# Refining a minibinder against a STAS domain

The target is a STAS domain-containing protein from Donghicola, possibly a single domain of the full protein.

Target sequence: MASDSLSTLTLEPDDWLDDPETAIGALSAAVATGEVCVDASGPRMLPAQVLQMLISARKSVEAQGGRFVLRAPSEGVVRSLTALGFADYFEGALQ

Starting binder, 94 residues: SSLEKLLEIAKENADDIIDRIEEKDEDEREKLIDRVLKYLIEEYKEFVKPASSKSKKIFKAIIKLIFNQILKHMKDKKKKEELEKIFEKALNEN

Here is the predicted structure of the unmutated complex.
Amino acid sequence: MASDSLSTLTLEPDDWLDDPETAIGALSAAVATGEVCVDASGPRMLPAQVLQMLISARKSVEAQGGRFVLRAPSEGVVRSLTALGFADYFEGALQ
Amino acid sequence: SSLEKLLEIAKENADDIIDRIEEKDEDEREKLIDRVLKYLIEEYKEFVKPASSKSKKIFKAIIKLIFNQILKHMKDKKKKEELEKIFEKALNEN
């Protein structure tokens, strides 16, 4: 019973670092709907600060019984997760 | 303020990375710390160094916080000093 009205957030590390308040706001809005879906296909690497924004969003949405999805992570995103020690953490959330 | 929120995110990020480090046995901890610190230096070069002057100051402070918090967990004094020098050099190239 997935909602077709739920949107996918595009992972844009340059933009999220330059305007983190807007990025955090968008993630918080997604948390409020019960599903956080992030398209990770574009980035060449994932900055540690952006990773933390994703971790915070996942913790928040799962605390209320929702779900977190990291969609189509690029090779660079996967390498970043591995380098930072978070590959296992995100394994169950990958699509 | 937005700066205060960003600093709290950075502290949580460092804590979460440290938790992953502490899950490793002793032989793997130093390797993971080394890998993470080198990754942060590359992140600085990729995202922070080319940023606008205003954004750069903020992100530089954030990356220094994360780097230094994680560096505290490295036991190899020679490697610790080496990584510190590499990071300071990267910070000062701009």

The site is largely helical. On the target, M45, P47, A48, A83, L84 and F86 offer nonpolar surface, Q49 and Q52 offer amides, and D18, E21 and K59 carry charge. The binder meets it with three helices.

All structures and changes in binding described here come from computation, not from experiment. Each design makes one substitution in the parent, the best binder predicted so far, and is compared with it.

## Design 1: R20→H

Binder R20, in helix 1, hydrogen-bonds to the backbone of target G85 and packs against target F86. Histidine is expected to hurt. No reliable pose emerges, but its shorter side chain may be unable to reach that backbone.

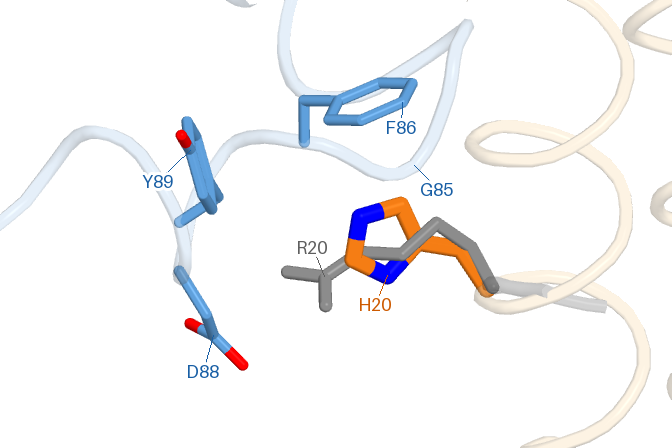
R20→H beside target G85 and F86, with the old side chain gray, the new one orange and target residues blue. Here and below, any dashes link polar atoms that lie close in one sampled model; some don't hold up in repeat predictions, and the text doesn't count them.

## Design 2: R35→W

In helix 2, binder R35 hydrogen-bonds to the backbones of target T82 and A83 and rests against A83. The tryptophan variant is a much poorer predicted binder. Its placement is uncertain, though a rigid indole with one donor is unlikely to replace both bonds.

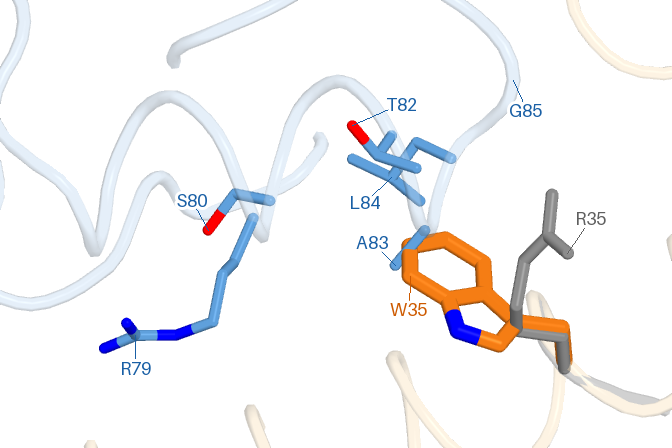
R35→W, laid onto the parent's pose, near target T82, A83 and L84.

## Design 3: R20→M

Methionine now replaces the binder arginine that contacts target G85 and F86. Predicted binding is reduced. M20 lies against both residues but cannot donate a hydrogen bond, which suggests that packing alone is not enough here. The starting binder remains the parent.

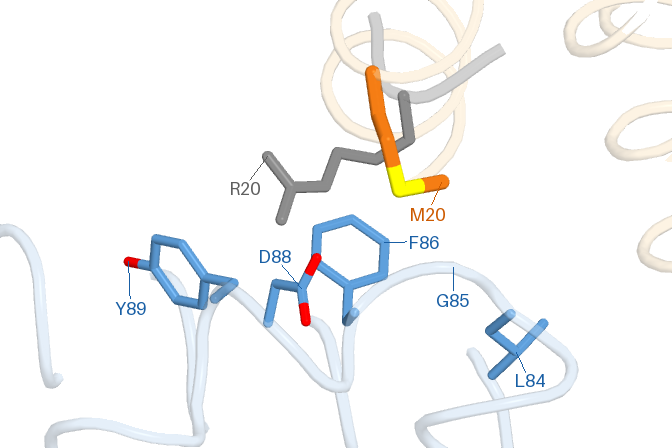
R20→M with target L84, G85 and F86.

## Design 4: N13→M

Binder N13, in helix 1, touches target A48 and Q52 and hydrogen-bonds to the A48 backbone. Methionine is predicted to be helpful, and this design becomes the parent.

M13 gives up the hydrogen bond but keeps both packing partners. A flexible, nonpolar side chain probably fits this space well enough to repay the lost bond.

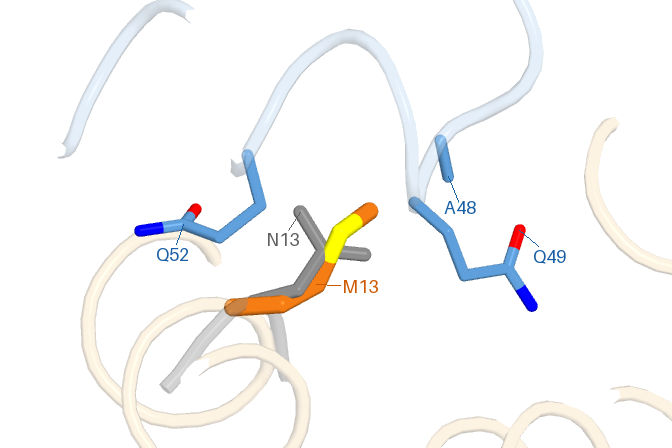
N13→M with target A48, Q49 and Q52.

## Design 5: I9→V

Binder I9, a turn earlier in helix 1, packs against target Q52. Trimming it to valine is expected to hurt. V9 still touches Q52, but binder D16 loses its hydrogen bond to that glutamine. Isoleucine's extra carbon may help hold Q52 in position.

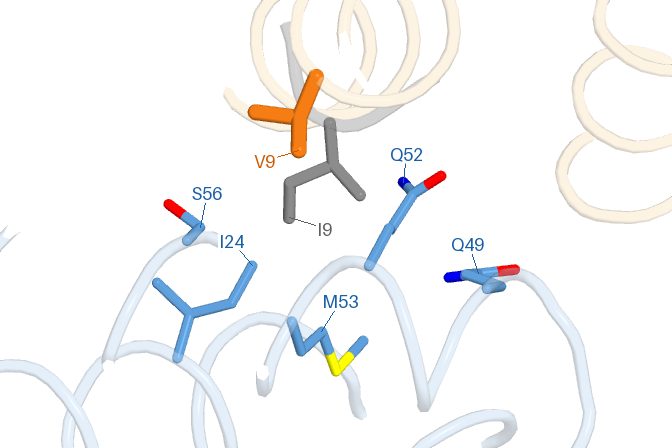
I9→V with target I24, Q49 and Q52.

## Design 6: E43→H

Binder E43, in helix 2, lies against target P47 and A48 and hydrogen-bonds to the A48 backbone. With histidine, predicted binding is sharply reduced. The complex cannot be modelled with confidence, so loss of the backbone bond is only a possible cause.

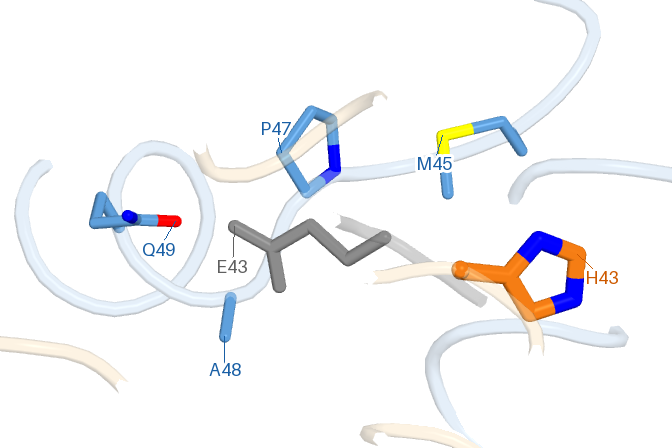
E43→H with target M45, P47, A48 and Q49.

## Design 7: L6→Q

Near the start of helix 1, binder L6 rests on target P20. Glutamine is expected to help greatly, and the design takes over as parent, carrying both M13 and Q6.

Q6 keeps the P20 contact and adds two hydrogen bonds to target Q49, one involving backbone. In helix 3, binder S55 regains a bond to target D18 seen in the starting design, and binder F59 also contacts D18. Glutamine probably suits the position because it can pack like leucine while offering a polar tip to Q49.

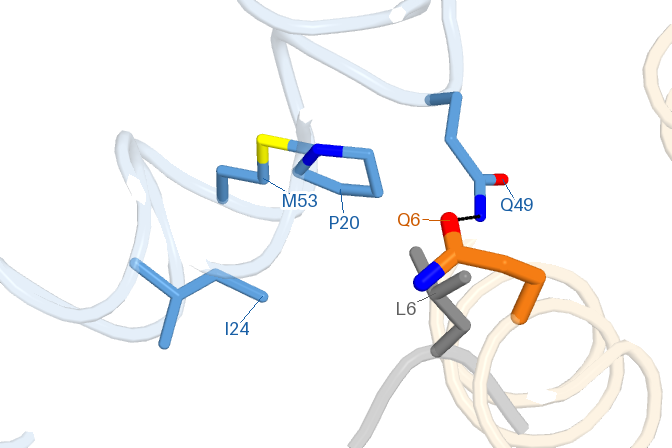
L6→Q with target P20, I24 and Q49.

## Design 8: E12→K

Binder E12, in helix 1, leans on target Q52. Reversing its charge is predicted to be harmless but brings no clear gain, so the parent stays.

K12 also touches Q52, suggesting that this contact is indifferent to charge. Target Q49 loses its side-chain bond with binder Q6 and gains one with the backbone of binder A10, which may compensate.

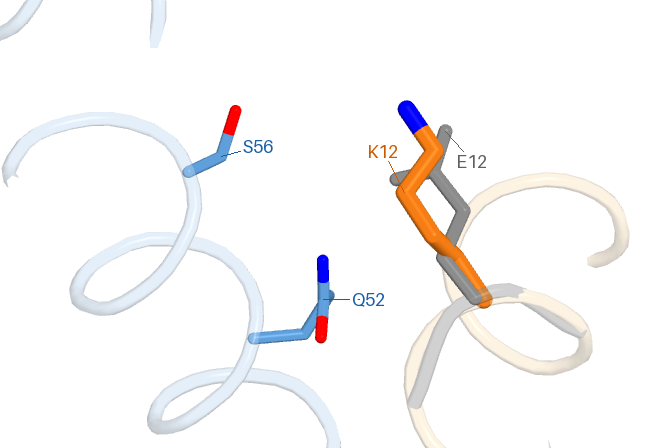
E12→K with target Q52 and S56.

## Design 9: V36→A

Binder V36, in helix 2, sits against target L84. Alanine makes a far poorer predicted binder.

A36 only grazes target A83 and L84. Hydrogen bonds also disappear from binder Q6 to target Q49, binder R35 to target A83, and binder S55 to target D18. Removing two methyl groups probably leaves a gap in the hydrophobic packing that unsettles the wider interface.

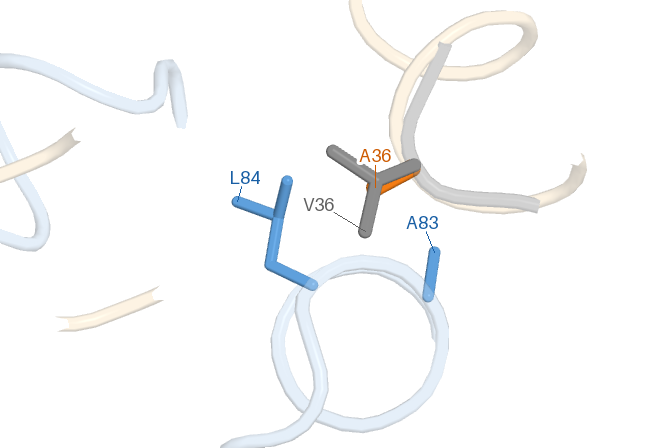
V36→A with target A83 and L84.

## Design 10: S2→K

Binder S2, in the N-terminal loop, makes only glancing contact with target E21. Lysine is predicted to be very harmful.

K2 hydrogen-bonds to the backbone of target D18 and forms no salt bridge with E21, while binder Q6 loses a bond to target Q49. These changes do not readily explain so large an effect.

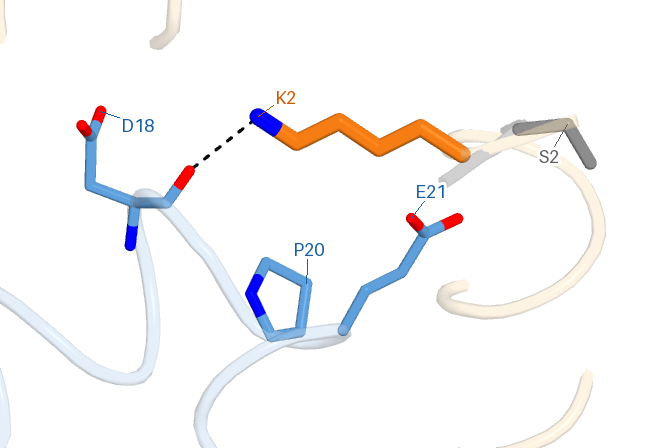
S2→K with target D18, P20 and E21.

## Design 11: F59→S

In helix 3, binder F59 covers target L17 and D18. Predicted binding is reduced with serine. S59 hardly reaches L17, and the backbone bond between binder Q6 and target Q49 is lost. A small polar residue likely leaves uncovered the leucine that the ring shields.

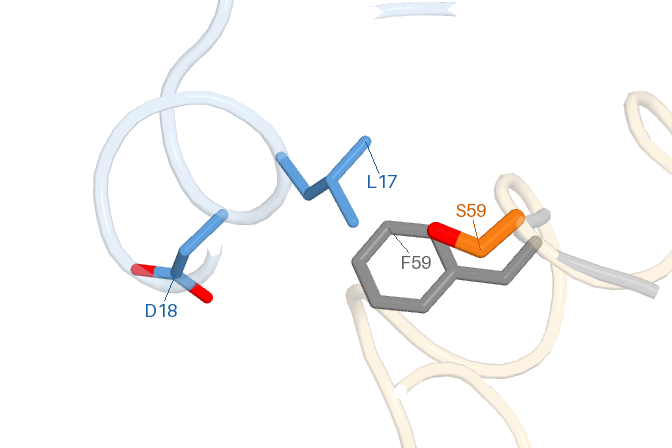
F59→S with target L17 and D18.

## Design 12: S55→K

Binder S55, also in helix 3, hydrogen-bonds to target D18. Lysine is expected to hurt.

K55 does form a salt bridge with D18, but binder F59 loses contact with that aspartate and binder Q6 loses both bonds to target Q49. Accommodating the longer chain may cost more than an exposed charge pair returns.

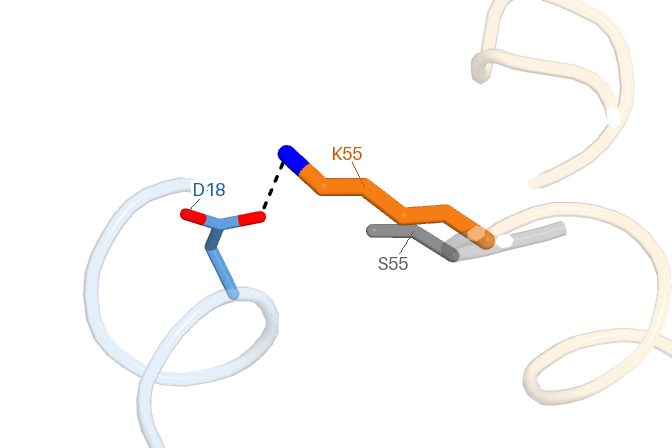
S55→K with target D18.

## Design 13: E43→I

In the current parent, binder E43 touches target P47 and hydrogen-bonds to the backbone of target A48. Isoleucine is predicted to be strongly harmful.

I43 packs against target M45, P47 and A48, but cannot make the hydrogen bond. Target Q49 also loses its bonds with binder Q6 and its contact with binder I9. Broader packing apparently cannot replace a polar anchor.

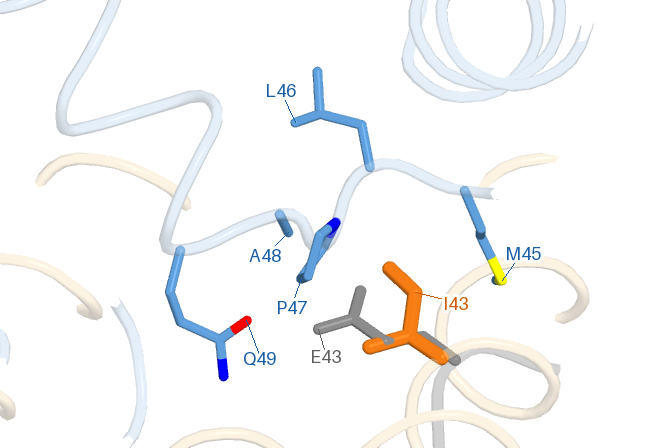
E43→I with target M45, P47, A48 and Q49.

## Design 14: E43→Y

Tyrosine is next in place of the binder glutamate that meets target P47 and A48. Predicted binding is greatly reduced.

Y43 contacts target P47 and Q49 without bonding to A48, and binder Q6, F47 and S55 each lose an interaction. Taken with histidine and isoleucine, this suggests a need for glutamate's particular shape and charge, since its carboxylate is well suited to accept a bond from a backbone NH.

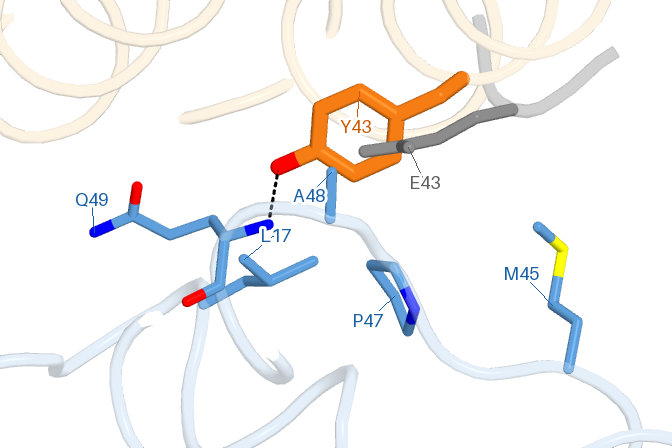
E43→Y with target P47, A48 and Q49.

## Design 15: E12→D

This substitution shortens binder E12, which rests on target Q52, while keeping its charge. Predicted binding is essentially unchanged, and the parent is retained. D12 still touches Q52. As lysine is also tolerated, this contact seems to demand neither a specific length nor a specific charge.

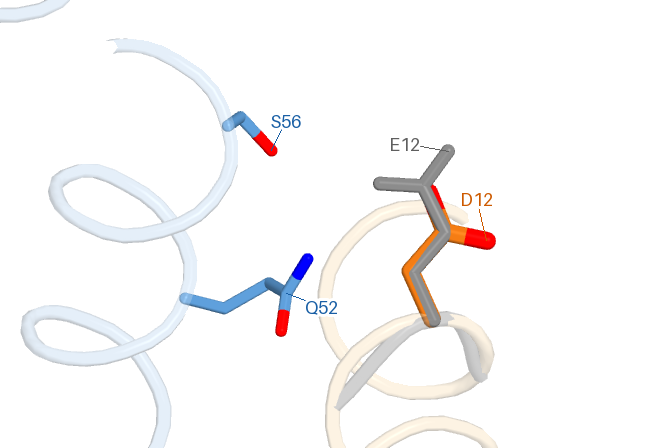
E12→D with target Q52 and S56.

## Design 16: R35→W

Tryptophan again replaces binder R35, hydrogen-bond partner of the target T82 and A83 backbones, now in the parent containing Q6 and M13. It is expected to hurt badly.

This time a pose is available. W35 touches A83 but makes neither bond, and binder Q6, I9 and E12 lose interactions with target Q49 or Q52. Arginine's value probably lies in presenting several donors to carbonyls at the end of a target helix.

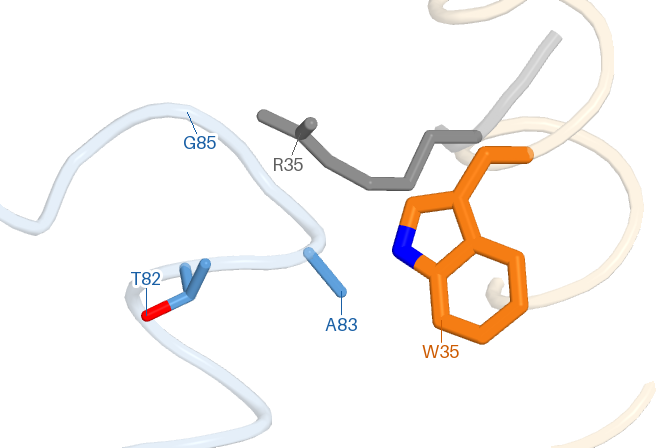
R35→W with target T82, A83 and G85.

## Design 17: E42→F

Binder E42, in helix 2, lies against target M45. The phenylalanine variant is a poorer predicted binder.

F42 still contacts M45, and binder K5 and E43 gain packing, but binder Q6 loses a bond to target Q49 and binder F59 leaves target D18. The local contacts give no clear reason for the decline.

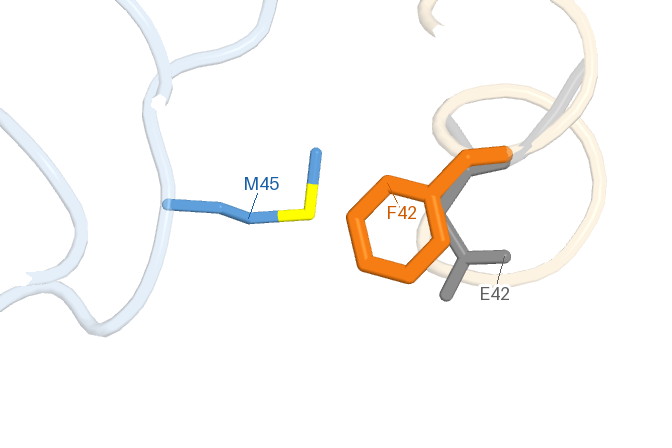
E42→F with target M45.

## The resulting binder

Design 7, combining N13→M and L6→Q, is the best overall. It is a much better predicted binder than the starting design, and its interface is modelled with confidence.

Final sequence: SSLEKQLEIAKEMADDIIDRIEEKDEDEREKLIDRVLKYLIEEYKEFVKPASSKSKKIFKAIIKLIFNQILKHMKDKKKKEELEKIFEKALNEN

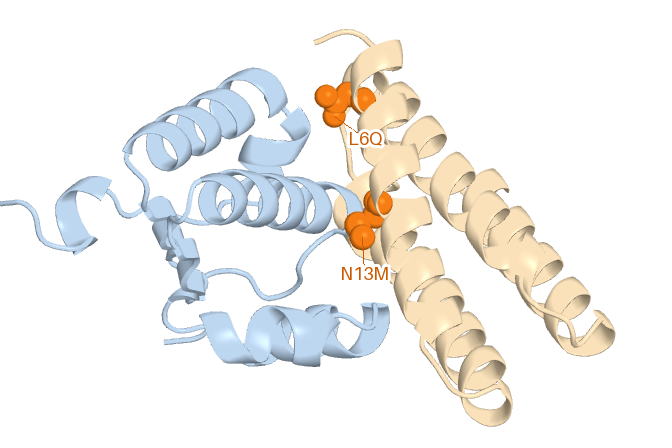
The final complex, with the target pale blue, the binder pale orange and the substituted side chains, Q6 and M13, as orange spheres.

## What this target wants from a binder

The predictions favor polar side chains with the reach and geometry to meet specific partners. Binder R20 and R35 bond to the target backbone at G85 and at T82 and A83, binder E43 bonds to the backbone of target A48, and binder Q6 engages target Q49. At binder position 55, serine is preferred to lysine opposite target D18.

They also favor nonpolar residues large enough to fill the spaces between these bonds. In the final model, binder M13 contacts target A48, L51, Q52 and F86, and binder I9 contacts target Q49 and Q52. Binder V36 meets target L84, and binder F59 covers target L17. Binder D16, Y39 and F47 also make extensive contacts, but their importance is untested. Binder position 12 tolerates either charge.

The predictions argue against shrinking binder positions 9, 36 and 59, trading the backbone-binding residues for rings or hydrophobic chains, and placing lysine at binder position 2 or phenylalanine at 42. A new salt bridge or extra packing is no guarantee of better predicted binding, so each substitution should be judged across the whole interface.